User: The target is a DUF397 domain-containing protein from Streptomyces, possibly just one domain of it: MHTFHWQMSSYCGEGESCVHVAATARAIHITESADPSGAILTTTPGAFSTLVQALKGEREVTVGRPTGIEVVLGEDNTVRIRAAATPGTAVTTDRPRWDTFVRGVRAGEFDHFLART

The starting binder is this nanobody: EVQLVESGGGLVQPGGSLRLSCAASGFTFSDYTMGWFRQAPGQEREFVALIGVLVPFKDYEDSAKGRFTISRDNAKNTVYLQMNSLKPEDTGVYFCAATRSLFSLREGEAYWGQGTQVTVSS

Co-folded model of the target and the binder:
Amino acid sequence: MHTFHWQMSSYCGEGESCVHVAATARAIHITESADPSGAILTTTPGAFSTLVQALKGEREVTVGRPTGIEVVLGEDNTVRIRAAATPGTAVTTDRPRWDTFVRGVRAGEFDHFLART
Amino acid sequence: EVQLVESGGGLVQPGGSLRLSCAASGFTFSDYTMGWFRQAPGQEREFVALIGVLVPFKDYEDSAKGRFTISRDNAKNTVYLQMNSLKPEDTGVYFCAATRSLFSLREGEAYWGQGTQVTVSS
Repeated sequence: MHTFHWQMSSYCGEGESCVHVAATARAIHITESADPSGAILTTTPGAFSTLVQALKGEREVTVGRPTGIEVVLGEDNTVRIRAAATPGTAVTTDRPRWDTFVRGVRAGEFDHFLART
Repeated sequence: EVQLVESGGGLVQPGGSLRLSCAASGFTFSDYTMGWFRQAPGQEREFVALIGVLVPFKDYEDSAKGRFTISRDNAKNTVYLQMNSLKPEDTGVYFCAATRSLFSLREGEAYWGQGTQVTVSS
């Protein structure tokens, strides 16, 4: 993985691969440690904030105005996380690791990435 | 084979109500985000409502908020659109859509039904 200060959910099992999030001065980075491609999604704090709000089930998330981040469930239990503007490039994880990330989001574990809003 | 079959359309007076249904087959319904779109003659197909897969996530276009309710019954593989306080501007063909994207729907990555006509007129 890159040298960013990566954070994963506390719901991740010890020694398991998980979805990771990092911030730099102007960007949010997302990766999954078992993804053989080593892909990193780089996005904005605003797009990440919209994703977090959607995962928390907050009202009035506007569809058709992209979050900047799309999440696609594959039929083979894969989960692809991609930027709406570049749908051909994705961070690949699986359903259990994605669900663990969602639990962390709903528990507020990534809210400090949203302080810029 | 994926199939989406809409029903429940018809002619209704302004202020009336309709309930649209979309019966789905050929995929694992509980894994799909479901949505409703409408198209008036000569217009682009426009988003109406979306219902998510993981959490009780729903979204609506602005004019539908407070009037329309999307719901789903995973046991019946069916998504519904309850439309209240209908206006002539709601007239169009209503299409059901299904996608594996959680919060969005790309037209080229979705399955589409054939549509059901809704006409709101005196």

Where do they meet?

Advisor: Every structure and binding effect here is computed, not measured. Numbering runs sequentially along each chain, without an antibody scheme.

The binder's CDR3 lies along a target strand, with R100 and L102 pairing backbones with target L73 and V71. Binder F103 rests against target helix residues L51, A54 and L55, while binder R106 and E109 form salt bridges with target E70 and R82, respectively. CDR2 and framework F47 meet the target loop carrying V61 and V63. Each mutant is made from, and compared with, the best design so far, called the reference.

User: What does E109->W do in the binder's CDR3?

Advisor: It is predicted to weaken binding greatly. Binder E109 sits near the like-charged target E70 but pairs with target R82. Tryptophan removes the charge and adds bulk, and the mutant has no reliable pose. The salt bridge probably matters more than any repulsion relieved.

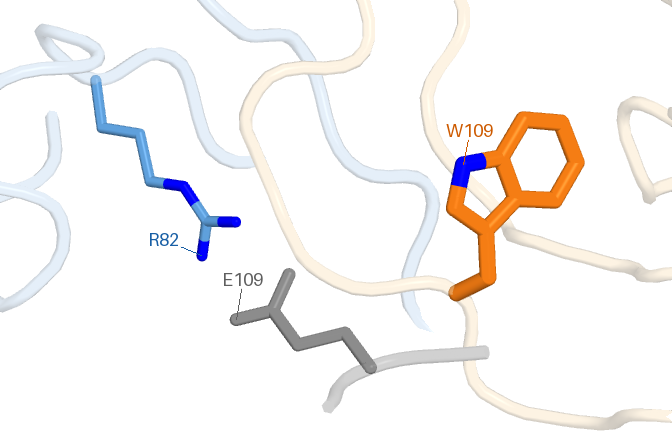
E109->W near target R82, overlaid on the reference pose, with the old side chain gray, the new one orange and target residues blue. Throughout, dashed lines are the polar contacts of just the one model drawn; the discussion ignores those that don't recur across predictions.

User: What about S101->L, F103->M and S104->N together?

Advisor: Predicted binding is sharply reduced. The binder's serines only graze the target, whereas F103 covers a hydrophobic patch of target L51, A54, L55 and V71. Losing that ring is a plausible cause, but the mutant's placement is uncertain and no swap is isolated.

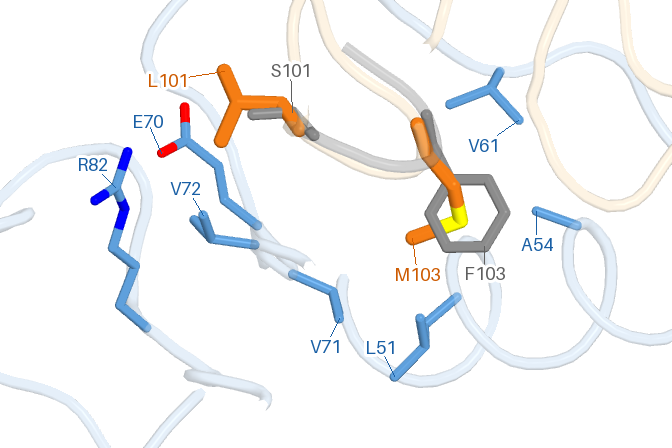
F103->M and S101->L with target L51, A54, V71 and V72.

User: And V53->F in CDR2?

Advisor: Predicted binding is essentially unchanged, so the reference stays. Valine hardly reaches target L73, while phenylalanine packs against it. Binder L54 and P56 gain contacts with target R95 and G57, but packing on target V61 and V63 is partly lost, perhaps cancelling the gain.

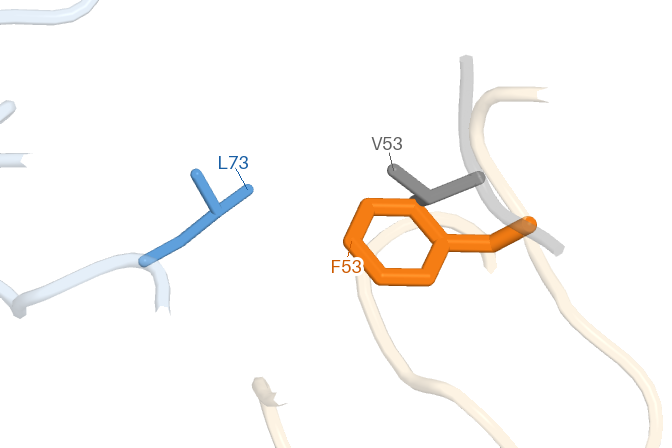
V53->F beside target L73.

User: How does the mutant with L50->F, S104->L and R106->I fare?

Advisor: It is computed to be highly unfavorable, with no dependable pose. Binder L50 and S104 make little or no contact, but binder R106 pairs with target E70, lies against P87 and hydrogen-bonds to the A84 backbone. Isoleucine cannot supply those polar interactions, though the added bulk at the other positions may also hurt.

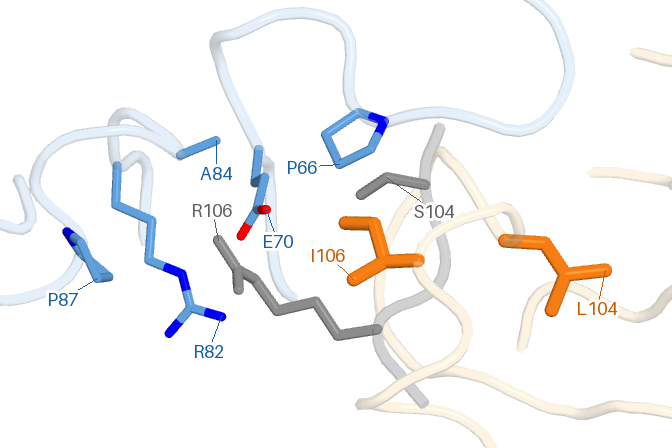
R106->I and S104->L with target P66, E70, R82, A84 and P87.

User: What happens with R100->M, L102->M and R106->W?

Advisor: They are predicted to weaken binding severely, and no clear complex emerges. Binder R100 hydrogen-bonds to the backbone of target L73 and G74, binder L102 nestles among target V71, L73 and W98, and binder R106 pairs with target E70. All are well engaged, so any could account for the loss.

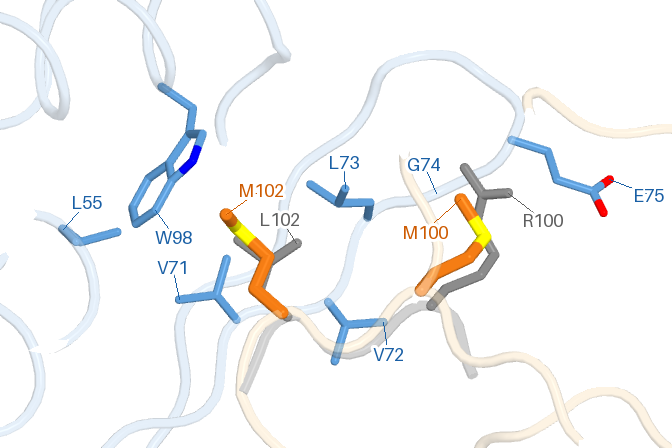
R100->M and L102->M with target V71, L73, G74, E75 and W98.

User: Suppose V53->F comes with T28->S and K58->I?

Advisor: Predicted binding stays about level, and the swaps are not kept. Binder F53 again meets target L73 and binder L54 gains target R95, but binder L102 loses its packing on L73. Binder positions 28 and 58 have no lasting contact before or after.

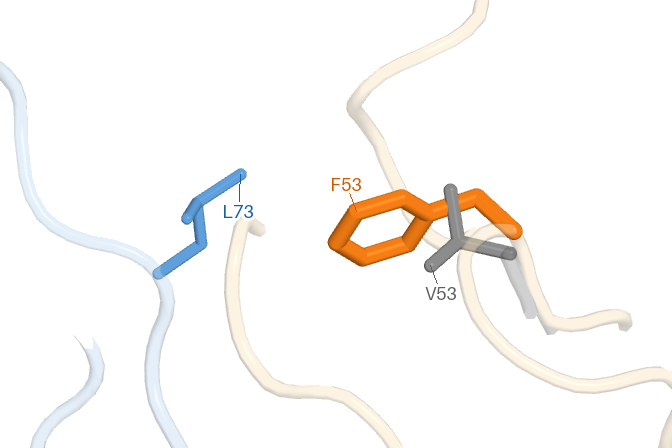
V53->F and target L73.

User: And Y32->H, F57->Y and R106->I?

Advisor: This set is computed to be very unfavorable. In the reference, binder Y32 skims target E75 and binder F57 leans on target V61. The mutant cannot be placed reliably. Removing binder R106 and its salt bridge is again a suspect, though the other swaps cloud the picture.

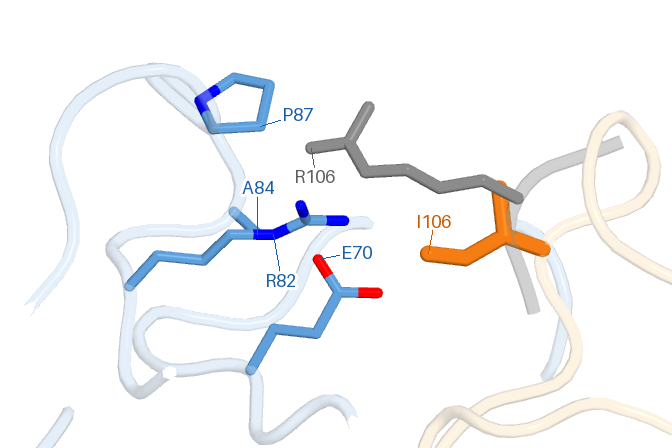
R106->I with target E70, R82, A84 and P87.

User: What does R106->T do alone?

Advisor: Predicted binding is greatly reduced, with no settled pose. Threonine is neutral and probably too short to reach target E70 or the A84 backbone. This isolates the binder's arginine as important, despite the positive target R82 nearby.

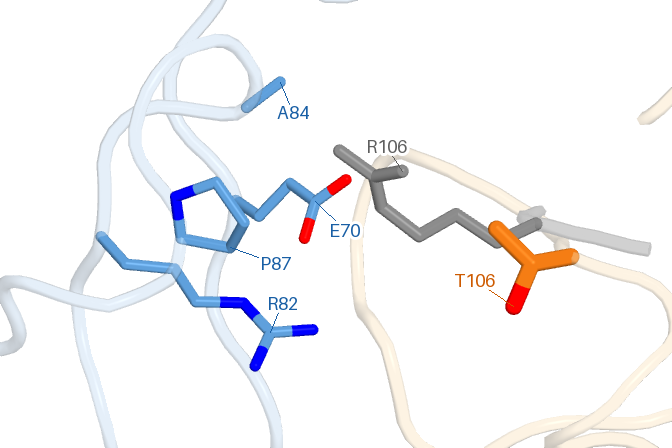
R106->T with target E70, R82, A84 and P87.

User: How about V55->Y, F57->Y and K58->I in CDR2?

Advisor: The combination is predicted to strengthen binding and becomes the reference. Where binder V55 only brushes the target, Y55 packs against target L55 and V102 and hydrogen-bonds to W98. At binder position 57, the ring shifts from target V61 to V63, and the tyrosine bonds to the G64 backbone. Binder position 58 stays out of contact.

Binder F47 and R106 lose packing on target V63 and E70, though the salt bridge survives. The tyrosines' reach plausibly outweighs those losses, but no single swap can be credited.

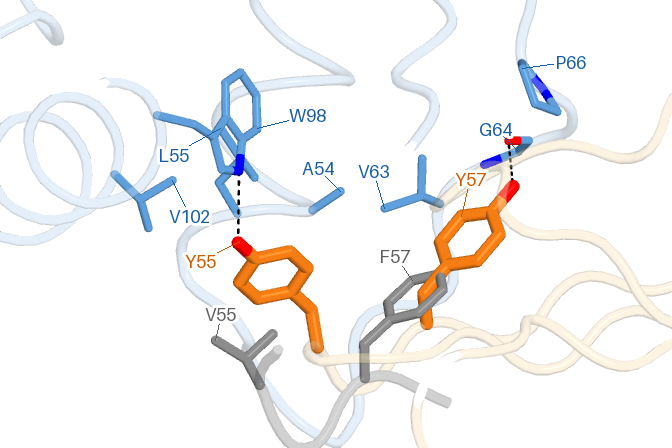
F57->Y and V55->Y with target L55, V63, G64, W98 and V102.

User: What does L54->I do from there?

Advisor: It is computed to be roughly neutral, and leucine stays. Binder L54 packs against target L73 and R95, which isoleucine scarcely touches, suggesting that this packing contributes little.

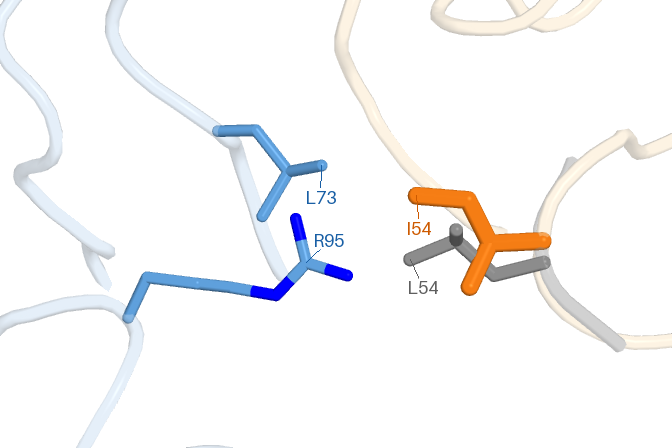
L54->I with target L73 and R95.

User: And R100->T?

Advisor: Predicted binding is much reduced, and the pose becomes uncertain. Threonine could in principle keep the backbone pairing with target L73. The loss therefore probably reflects arginine's long side chain, which can donate hydrogen bonds to the backbone of target L73 and G74 while lying against L73 and E75.

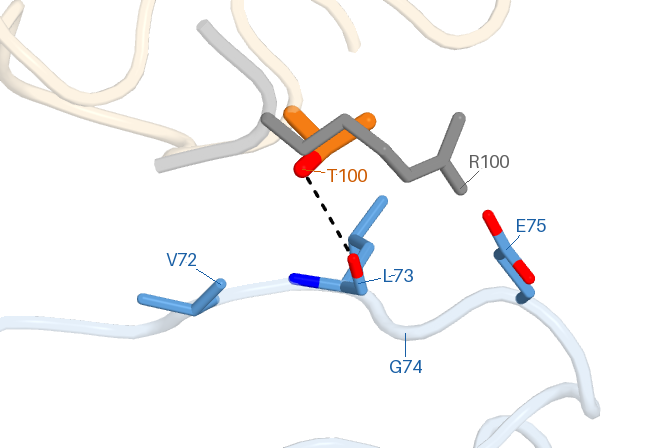
R100->T with target V72, L73, G74 and E75.

User: What about R106->M?

Advisor: It is predicted to weaken binding markedly, leaving no trustworthy pose. Methionine retains much of arginine's length but cannot form the salt bridge to target E70, and its side chain has no donor for target A84. Length alone appears insufficient.

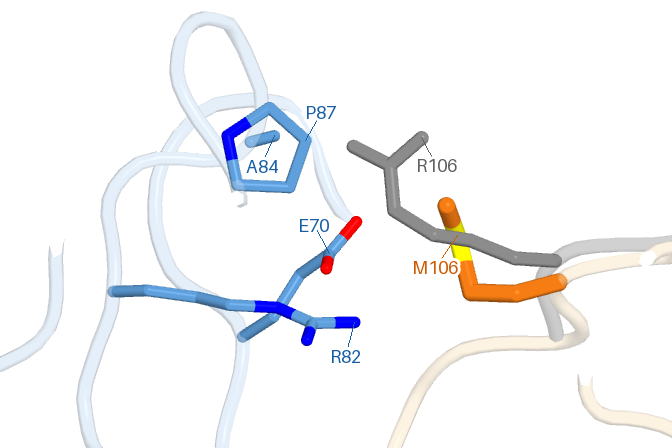
R106->M overlaid on the reference pose, with target E70, R82, A84 and P87.

User: How does R100->E compare with the reference?

Advisor: The swap is computed to be strongly unfavorable, without a well-defined complex. Glutamate cannot replace arginine as a donor to the backbone of target L73 and G74, and target E75 may repel it. Since neutral threonine also fares badly, repulsion is unlikely to be the whole explanation.

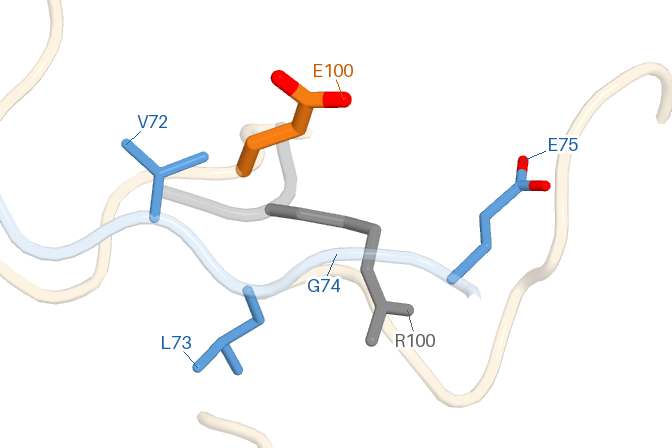
R100->E with target V72, L73, G74 and E75.

User: And Y55->D, S104->W and R106->Q?

Advisor: Predicted binding is steeply reduced. The binder loses the ring against target L55 and V102, gains bulk where serine skims target P66 and E70, and gives up the charge that pairs with E70. With no reliable pose and several swaps at once, the causes cannot be separated.

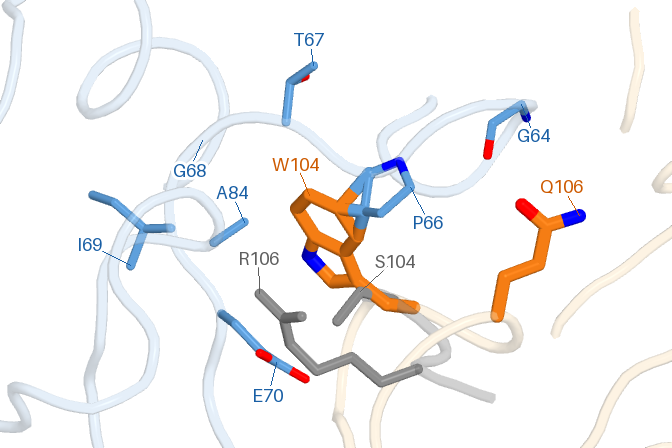
S104->W and R106->Q with target P66, T67, I69, E70 and A84.

User: What does E109->Y do?

Advisor: It is predicted to weaken binding greatly, and the binder's placement is unresolved. Tyrosine's hydroxyl is apparently no substitute for the carboxylate facing target R82. As with tryptophan, lost charge and added bulk may both contribute.

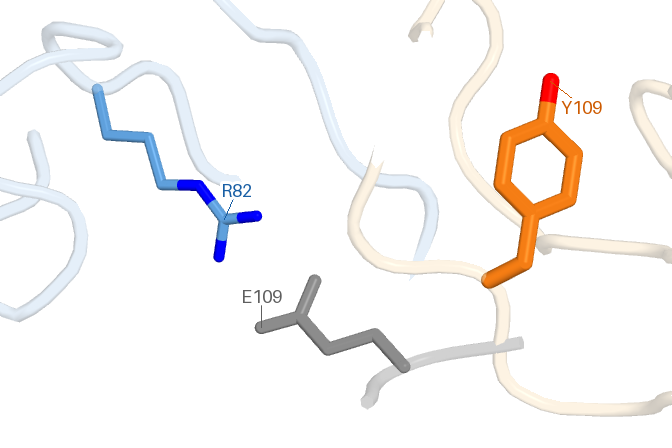
E109->Y overlaid on the reference pose, beside target R82.

User: What about V53->F on the current reference?

Advisor: Here it is computed to be favorable, and it is carried forward. Binder V53 has no persistent contact in this reference, whereas F53 reaches target L73, although binder R100 stops packing on target E75. The same swap is neutral in the starting design, so its value seems to depend on the rest of CDR2, perhaps because the tyrosines hold the loop differently.

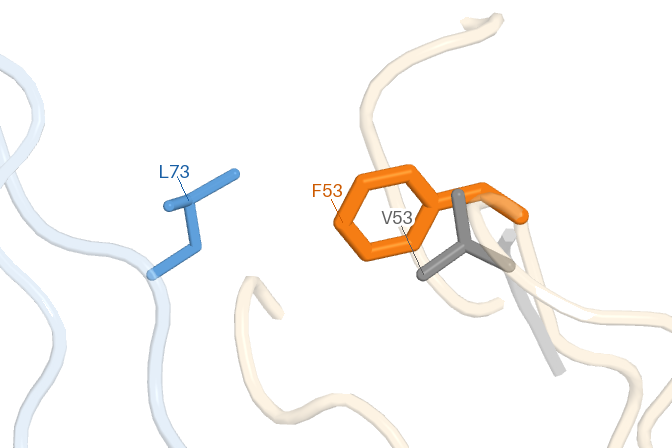
V53->F next to target L73.

User: And P56->N?

Advisor: Predicted binding is improved, making this mutant the reference. Proline lightly touches target G57 and V61, and asparagine has no steady contact, so the effect looks indirect. Binder D59 gains packing and a hydrogen bond with target T62 and a salt bridge with target R65, while binder L54 loses its packing on target R95. Removing proline's backbone constraint may let CDR2 settle differently.

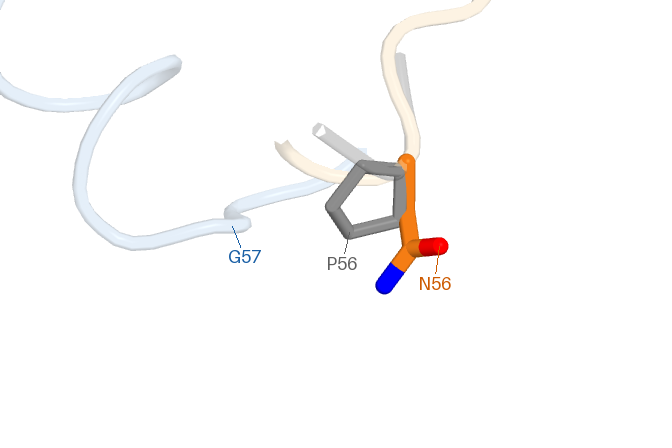
P56->N near target G57.

User: What happens with Y55->F?

Advisor: Predicted binding is about unchanged, so tyrosine stays. Phenylalanine keeps the packing on target L55 and V102 but lacks the hydrogen bond to W98, and binder R100 loses its bond to target G74. The ring seems to matter more than the hydroxyl.

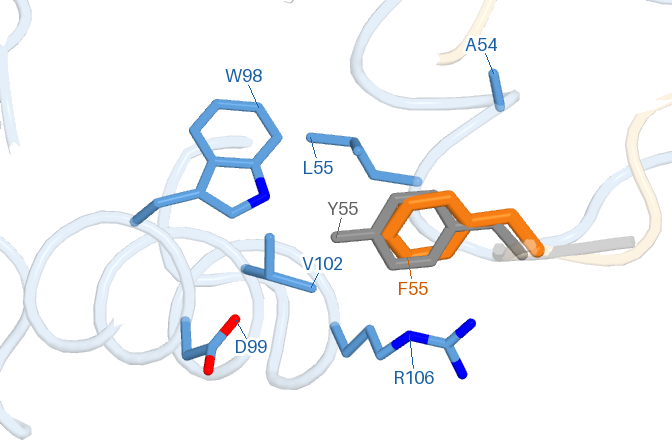
Y55->F with target A54, L55, W98 and V102.

User: Which design is best overall?

Advisor: It carries V53->F, V55->Y, P56->N, F57->Y and K58->I. Its predicted binding is greatly improved over the start, and its interface is modelled with confidence.

Its sequence is: EVQLVESGGGLVQPGGSLRLSCAASGFTFSDYTMGWFRQAPGQEREFVALIGFLYNYIDYEDSAKGRFTISRDNAKNTVYLQMNSLKPEDTGVYFCAATRSLFSLREGEAYWGQGTQVTVSS

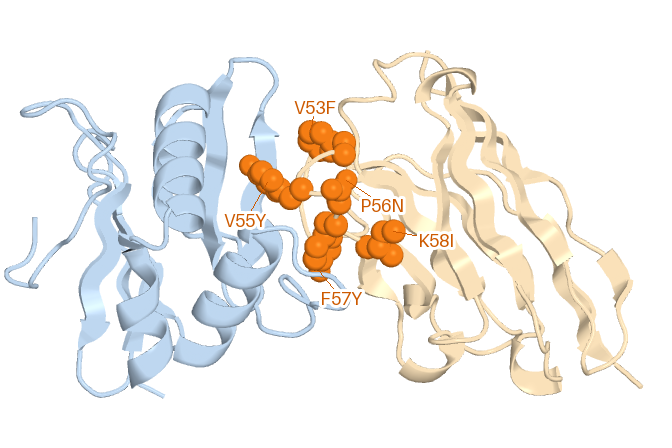
The whole complex, with the target pale blue, the binder pale orange and side chains that differ from the start as orange spheres.

User: What does this target want from a binder?

Advisor: The predictions favor a CDR3 that pairs with the target strand at V71 and L73 and keeps its polar anchors: binder R100 for the target backbone, R106 for target E70 and A84, and E109 for target R82. Binder L102 and F103 cover the adjoining hydrophobic surface, though neither is changed alone.

In CDR2, they favor aromatic rings at binder 53 against target L73, at 55 against target L55 and V102, and at 57 against target A54 and V63. The first helps only in context, and the others are supported as a group with I58. Asparagine is preferred to proline at binder 56, apparently letting D59 engage target T62 and R65.

They argue against replacing either CDR3 arginine with a neutral residue, putting an acid at binder 100, or trading E109 for an aromatic ring.